Client: This site on a Sulfurimonas response regulator mixes many acidic side chains with exposed methionines and leucines. How can an antibody Fv pair with those charges while covering the greasy patches?

The target: MDNGKTKNINELIKKAKNISILYAEDEKLLRERTASFFKKIFADVDVAVDGREALDKYMINKYDIVITDIEMPNMDGLELINNIRKLNKEQEIIINSAYTETEFRSEANKYNVTKYIRKPIEINEIIKILGEYIDKINLLSKKDNGR

The starting Fv: VH: EVKLHQSGAELVNPGASVKISCKAPGYILLISTIEWVKQRPGHGLEWIGEIFPKRGTTNYNEKFKDKATFTADTSSNTAYMQLSSLTSDDSAVYYCAKSKYNYWGQGTTVTVSS VL: DIELTQSPSSMYASLGERVTITCKASQDVSNRINWFQQKPGKSPKTLIYHTDLLEDGVPSRFSGSGSGQDYSLIISSLEFEDMGIYYCLQYYSKPLTFGGGTKLELK

Structure prediction before any mutation:
């Protein structure tokens, strides 16, 4: 019996091989576990311990998706997003937060973030993020190649 | 525009302690690192240290580790620096700043009478 | 500790002049340099983050450059409101350290 879930996941993983991730998380154990899992799916995964390191890496490299916490030392996630938006208004940005007050969500909306998801990031959320991003770039590719 | 608000000026005797507060209206100050800076008249800026309130982690400049103590109160969204065993060398303007230094407090002048 | 040496320590310049202030670090700081302006009686204000990122509300006549140990703040055409003291800061390693400052005055 073929499993449609298995086929869909495998097809997404194959497409993910060209997708680069910048992942900012200040909690070491969570950062390492999540990054290890991302590296099984995505071709290029860079991690950062805070917003400052994330921005430094962003200035040097290109990333398809930036996934960031809000509460981080040295530079918080909202400040990171603000700086990224000065550099690229179209960057795919996902906020991953344990729990935030309404004012954090309101501030994040000012910067046109793609998605706001709760910690911890689970495999189903990763697959969903990947599928949505691939659908977006396929649509953009059709527009570029369309008549 | 967000600004950090510090407690008012202090005139204190040698040997006393003072506690400076730092608060941001309309923001949760405590979502990142808070820096503390000293400026004496006619001198430059000195980094005293920092606190990340989420984990309570602190880093002190070695020069100040026996002078300054950082705390934060999440219920009031306020950061504090306590200066102890004050001497005339502690007379200065003290600033709090948020992680990127875009958000500086207005400064708190501490004057130690001699 | 990483020492930052600013040059000059003070200078006079005319309106419309191009002004360059330098900051030399005692070791490579990997572009982790901020620049601040402090006017008399005021708290410092960040002009530039991470060598060359201009902060919101800062006039475009300000720019930064550099790498390794050598960094510069540039004012392309000096205006009256630009008088004050300018500081660099390294945040590459702790303790964070400031340059000694550059006092900028009109001729």
């Amino acid at each position: 019996m073929d499993n449609g879930k298995t086929k869909n996941i495998n097809e997404l993983i194959k497409k993910a091989k060209n997708i680069s991730i910048l992942y900012a998380e200040d909690e070491k154990l969570l950062r390492e576990r999540t990054a290890s899992f991302f590296k099984k799916i995505f071709a290029d995964v860079d991690v950062a311990v805070d917003g400052r390191e994330a921005l430094d890496k962003y200035m040097i490299n290109k990333y398809d998706i930036v996934i960031t916490d809000i509460e981080m030392p040295n530079m918080d996630g909202l400040e990171l997003i603000n700086n990224i938006r000065k550099l690229n208004k179209e960057q795919e940005i996902i906020i991953n937060s344990a729990y935030t007050e309404t004012e954090f969500r309101s501030e994040a909306n000012k910067y046109n973030v793609t998605k706001y998801i709760r910690k911890p990031i689970e495999i189903n959320e990763i697959i969903k993020i990947l599928g949505e991003y691939i659908d977006k770039i396929n649509l953009l590719s059709k527009k570029d190649n369309g008549r | 525009e967000v600004k950090l608000h510090q407690s008012g000026a202090e005139l204190v005797n040698p040997g006393a302690s003072v506690k400076i507060s730092c608060k941001a209206p309309g923001y949760i100050l405590l979502i990142s690192t808070i820096e503390w800076v000293k400026q004496r008249p006619g001198h430059g800026l000195e980094w005293i240290g920092e606190i990340f309130p989420k984990r309570g982690t602190t880093n002190y400049n070695e020069k100040f580790k026996d002078k300054a103590t950082f705390t934060a109160d999440t219920s009031s969204n306020t950061a504090y620096m306590q200066l102890s065993s004050l001497t005339s060398d502690d007379s200065a303007v003290y600033y709090c700043a948020k992680s990127k230094y875009n958000y500086w407090g207005q400064g708190t002048t501490v004057t130690v009478s001699s | 500790d990483i020492e930052l040496t600013q040059s000059p320590s003070s200078m006079y310049a005319s309106l419309g002049e191009r002004v360059t202030i330098t900051c030399k670090a005692s070791q490579d700081v990997s572009n982790r340099i901020n620049w601040f302006q402090q006017k008399p009686g005021k708290s410092p204000k960040t002009l530039i983050y991470h060598t060359d990122l201009l902060e919101d509300g800062v006039p475009s006549r300000f720019s930064g450059s550099g790498s390794g140990q050598d960094y510069s703040l540039i004012i392309s055409s000096l205006e009256f409101e630009d008088m004050g003291i300018y500081y660099c800061l390294q945040y590459y390693s702790k303790p964070l350290t400031f340059g000694g400052g550059t006092k900028l005055e009109l001729k």

Consultant: Burying a charge costs hydration, so polar partners must be placed precisely. Every structure and outcome here is a computed prediction, and real binding could differ. H: and L: mark the binder's heavy and light chains, target residues have no prefix, and numbering runs sequentially along each chain.

Client: What comes of H:p.Arg55Val with L:p.Leu54Tyr?

Consultant: The variant is a much poorer predicted binder, with no reliable placement on the target. H:Arg55 in CDR-H2 forms salt bridges with Asp26 and Glu27, which valine cannot do, while L:Leu54 in CDR-L2 only grazes Lys86. The lost charge is a plausible cause, but the edits are not separated.

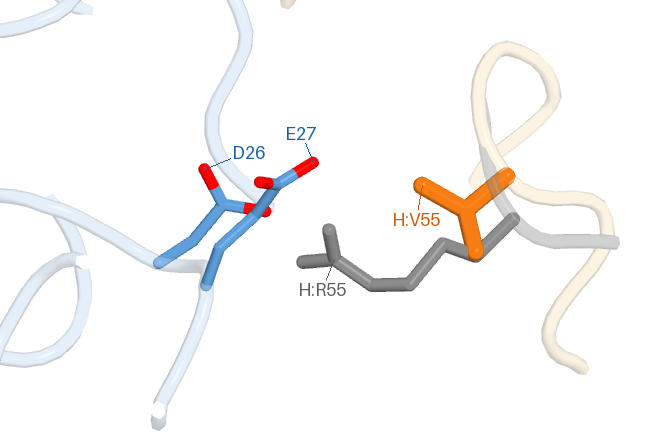
H:p.Arg55Val near Asp26 and Glu27, overlaid on the earlier pose, with the old side chain gray, the new one orange and target residues blue. Only one of the repeated predictions is pictured each time, with dashes for its possible hydrogen bonds; the text follows the consensus of the predictions, so the two can differ.

Client: How about H:p.Tyr27Phe, L:p.Arg32Gln and L:p.Leu54Gln together?

Consultant: They give a far poorer predicted binder, without a dependable pose. Glutamine cannot keep the salt bridge from L:Arg32 in CDR-L1 to Asp56. H:Tyr27 in CDR-H1 only brushes Glu103, as L:Leu54 does Lys86. No single edit can be blamed.

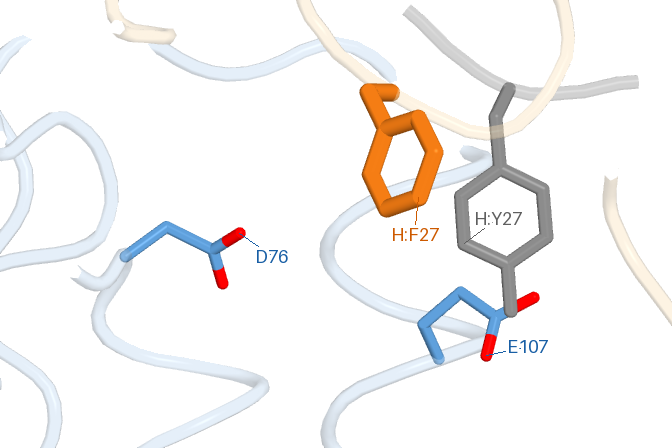
H:p.Tyr27Phe, overlaid on the earlier pose, with Asp76 and Glu107.

Client: And H:p.Tyr103Asn alone?

Consultant: Again it is a much poorer predicted binder, and its position is uncertain. This CDR-H3 tyrosine has no steady target contact, so contacts don't explain it. Perhaps the ring supports the loop.

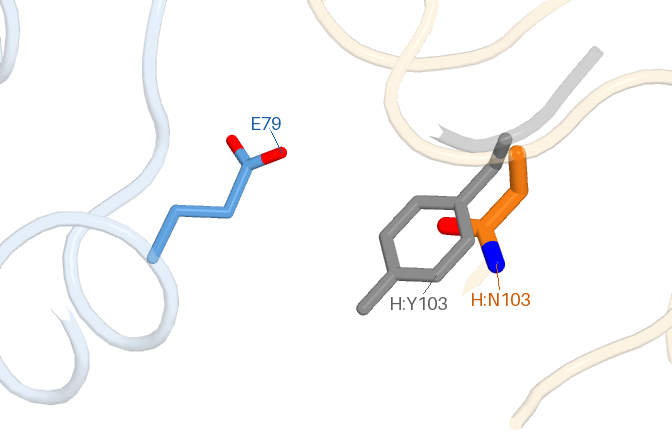
H:p.Tyr103Asn shown with Glu79.

Client: What does L:p.Tyr91Ser do?

Consultant: It makes a far poorer predicted binder that finds no convincing pose. The CDR-L3 ring lies against Arg52, and serine is probably too small to replace that surface.

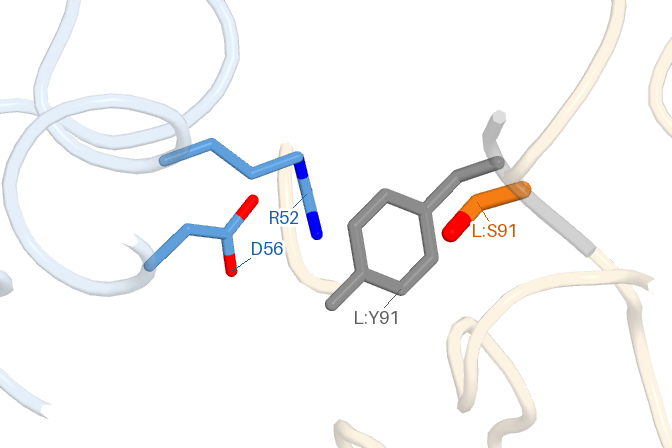
L:p.Tyr91Ser shown with Arg52 and Asp56.

Client: Suppose we pair H:p.Ser32Gln with L:p.Tyr49Ser?

Consultant: The result is a much poorer predicted binder, with no trustworthy placement. H:Ser32 in CDR-H1 hydrogen-bonds to the Met72 backbone and sits against Asp76, where glutamine may be crowded. The framework residue L:Tyr49 covers Leu55 and Met75, which serine could leave exposed. Either change might be responsible.

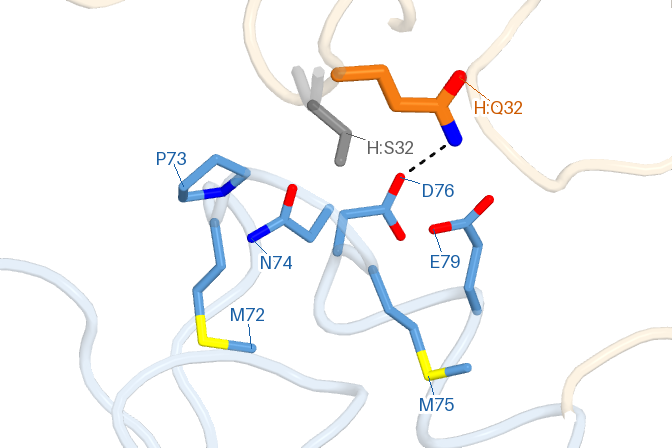
H:p.Ser32Gln beside the Met72 to Asp76 stretch and Glu79.

Client: What about H:p.Lys100Pro with H:p.Asn102Ser?

Consultant: This variant is a better predicted binder and replaces the start as the best design so far. The old CDR-H3 residues barely reach Asn74 and Glu79, respectively. Now proline rests on Met75 and Glu79, possibly stiffening the loop too, and serine hydrogen-bonds to Glu79. In CDR-H1, H:Ile31 and H:Ser32 lose their hydrogen bonds to Met72, but H:Ser32 gains one to Asp76. Credit belongs to the pair.

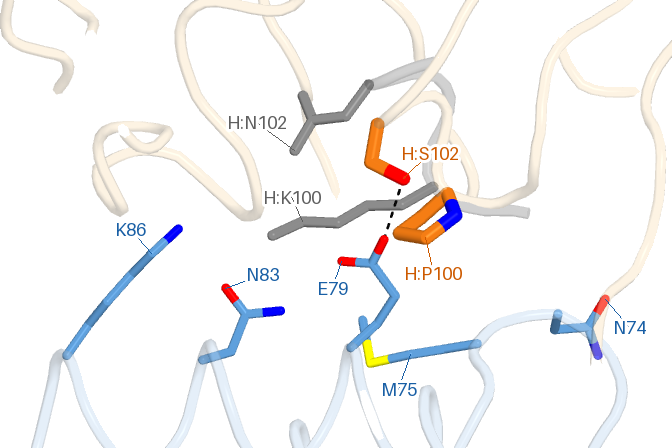
H:p.Lys100Pro and H:p.Asn102Ser with Asn74, Met75, Glu79, Asn83 and Lys86.

Client: On that background, how does L:p.Asp56Ser fare?

Consultant: It is about as good a predicted binder, so the aspartate stays. Here this CDR-L2 residue only skims Asn82 and Lys86, and serine skims just Asn82, so little seems to be at stake.

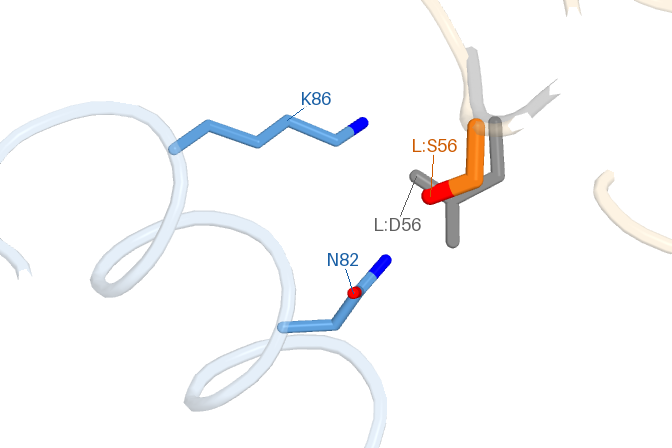
L:p.Asp56Ser shown with Asn82 and Lys86.

Client: And H:p.Lys98His with L:p.Leu54Ile?

Consultant: That is a far poorer predicted binder, lacking a credible pose. H:Lys98 in CDR-H3 bridges Asp76 and Glu79, a job ill suited to the shorter, mostly neutral histidine. L:Leu54 bonds to Lys86 through its backbone, which a branched isoleucine might shift. Their effects cannot be told apart.

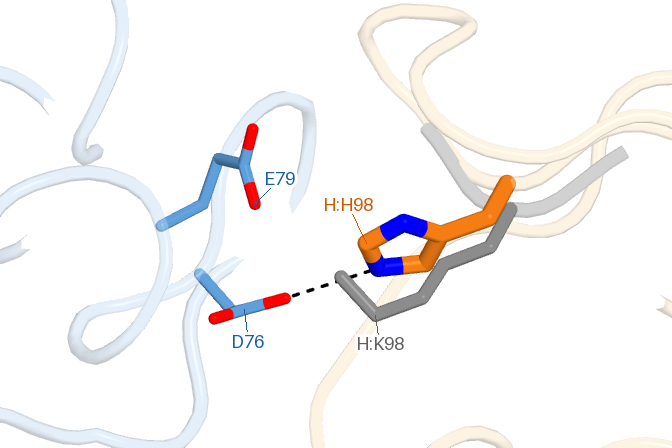
H:p.Lys98His shown with Asp76 and Glu79.

Client: What happens with L:p.Arg32His?

Consultant: We get a better predicted binder, and the edit is kept. Histidine still packs against Asp56, with a hydrogen bond replacing the salt bridge, and the L:Tyr92 backbone gains a bond to Arg52. In the starting design the arginine lies near Arg52, so easing repulsion may help. The earlier glutamine also removes that charge, but comes with other edits and lacks a ring.

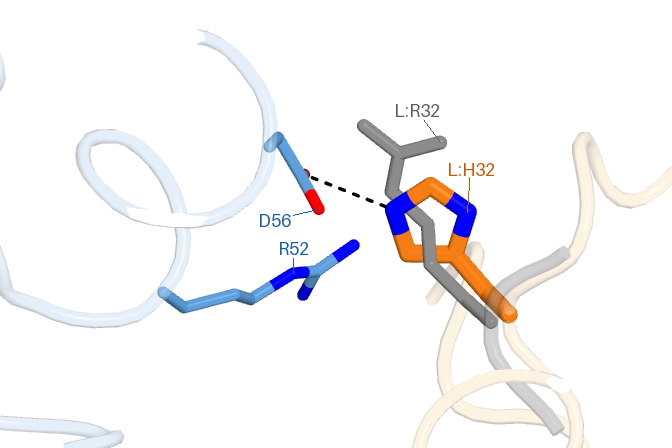
L:p.Arg32His shown with Arg52 and Asp56.

Client: How do H:p.Leu30Lys, H:p.Lys54Pro and L:p.Tyr92Lys work together?

Consultant: The trio is a better predicted binder and becomes the best design so far. In CDR-H1, H:Leu30 merely grazes Glu71, whereas the lysine's backbone bonds to Tyr99. Proline in CDR-H2 gives up a salt bridge to Glu71, but H:Arg55 picks one up. L:Lys92 in CDR-L3 retains the backbone bond to Arg52. Meanwhile H:Ile31 regains its Met72 bond and reaches Leu78. The loops may simply sit better, though no edit is isolated.

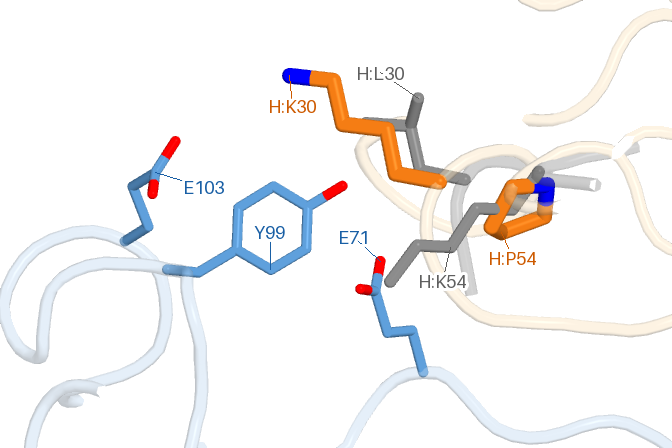
H:p.Lys54Pro and H:p.Leu30Lys with Glu71, Tyr99 and Glu103.

Client: What of H:p.Arg55Ser?

Consultant: It is a poorer predicted binder and is dropped. Arginine pairs with Asp26, Glu27 and Glu71, while serine makes no lasting contact. This acidic cluster appears to want a long, positive side chain.

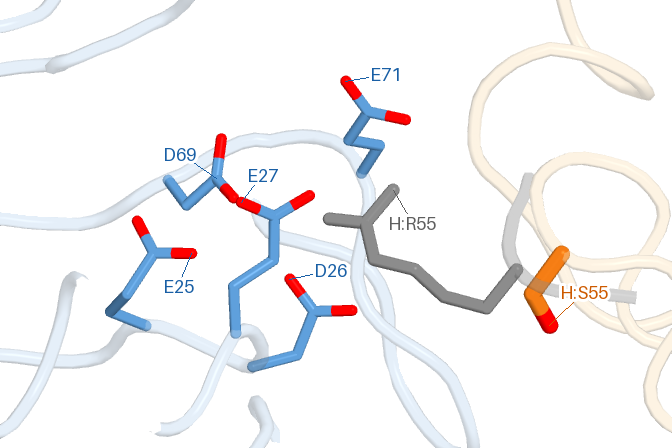
H:p.Arg55Ser facing Glu25, Asp26, Glu27, Asp69 and Glu71.

Client: And L:p.Leu53Ile, L:p.Tyr91Ser and L:p.Lys92Asp?

Consultant: Together they make a poorer predicted binder, so none is kept. Isoleucine in CDR-L2 touches Met59 as leucine does. L:Ser91 keeps the backbone bond to Arg52 but loses the ring's packing, and L:Asp92 loses its own bond there. Although L:His32 now leans on Arg52, the weaker CDR-L3 grip probably matters more.

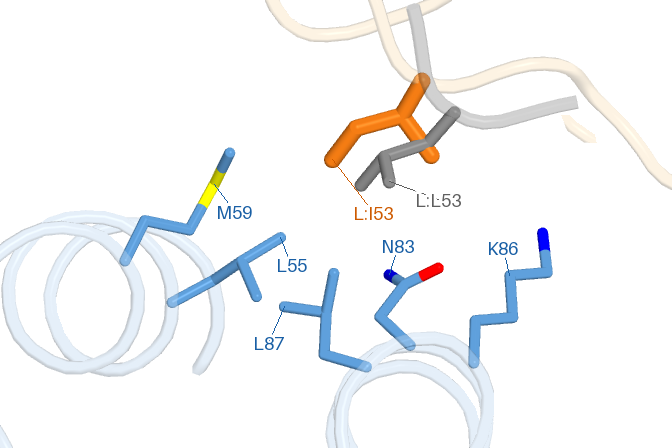
L:p.Leu53Ile with Leu55, Met59, Asn83, Lys86 and Leu87.

Client: What if H:p.Arg55Lys accompanies L:p.Leu53Ile and L:p.Tyr91Ser?

Consultant: That variant is a much poorer predicted binder than the best design so far. Lysine reaches only Asp26, losing Glu27 and Glu71. Isoleucine touches Met59 and Lys86, and serine again forfeits packing on Arg52. The steeper fall suggests that arginine's broad, forked tip matters beyond its charge, though the two variants also differ at L:92.

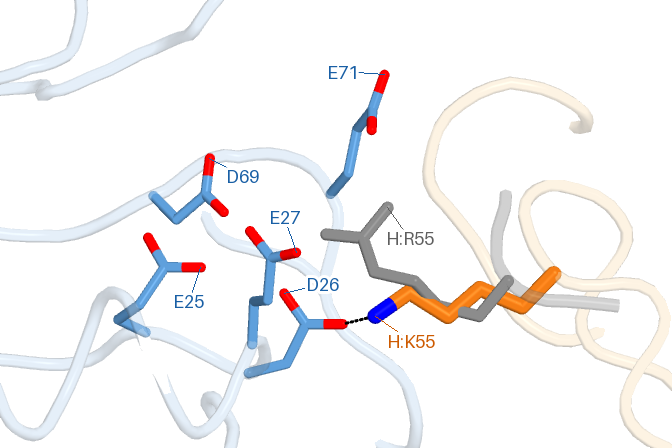
H:p.Arg55Lys facing Glu25, Asp26, Glu27, Asp69 and Glu71.

Client: How about L:p.Glu55Ala with L:p.Lys92Asp?

Consultant: It is neither a better nor a poorer predicted binder, and is not adopted. Alanine in CDR-L2 removes a negative charge near Glu79, but L:Asp92 loses the Arg52 bond, and L:Tyr49 slips off Leu55 and Met75. Gains and losses may cancel.

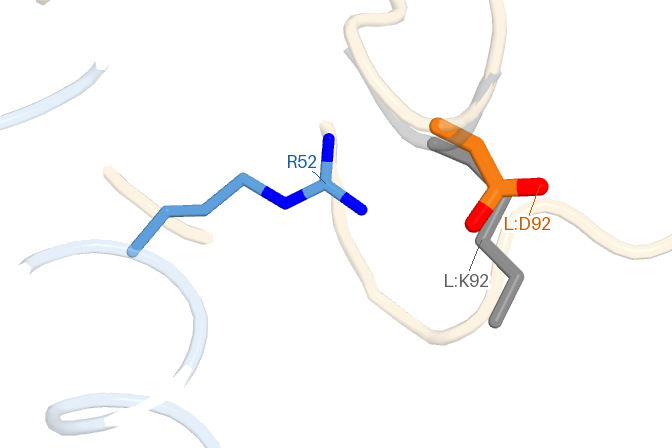
L:p.Lys92Asp shown with Arg52.

Client: Which design is best overall?

Consultant: The one carrying H:p.Leu30Lys, H:p.Lys54Pro, H:p.Lys100Pro, H:p.Asn102Ser, L:p.Arg32His and L:p.Tyr92Lys. It is a far better predicted binder than the start, with a confidently modelled interface.

Its sequence: VH: EVKLHQSGAELVNPGASVKISCKAPGYILKISTIEWVKQRPGHGLEWIGEIFPPRGTTNYNEKFKDKATFTADTSSNTAYMQLSSLTSDDSAVYYCAKSPYSYWGQGTTVTVSS VL: DIELTQSPSSMYASLGERVTITCKASQDVSNHINWFQQKPGKSPKTLIYHTDLLEDGVPSRFSGSGSGQDYSLIISSLEFEDMGIYYCLQYKSKPLTFGGGTKLELK

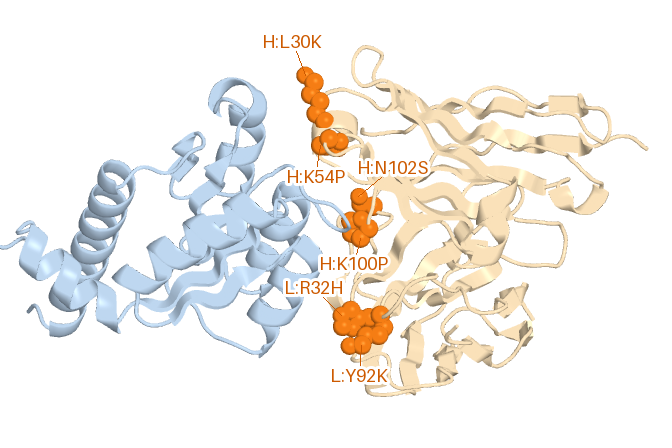
The whole final complex, with the target pale blue, the binder pale orange and side chains that differ from the start as orange spheres.

Client: So what does this target want?

Consultant: The predictions favor positive side chains at its acidic clusters: arginine at H:55 for Asp26, Glu27 and Glu71, and lysine at H:98 for Asp76 and Glu79. Small hydroxyls at H:32 and H:102 add hydrogen bonds there, with proline packing at H:100. H:Ile31, H:Phe52 and L:Tyr49 cover the nonpolar surface around Leu78, Met72 and Met75. Near Arg52 and Asp56, they favor histidine at L:32 and tyrosine at L:91.

Several of these preferences rest on combined edits or contacts alone. Avoid replacing H:Arg55, even with lysine, shrinking L:Tyr91, or assuming that a residue off the interface, like H:Tyr103, is expendable.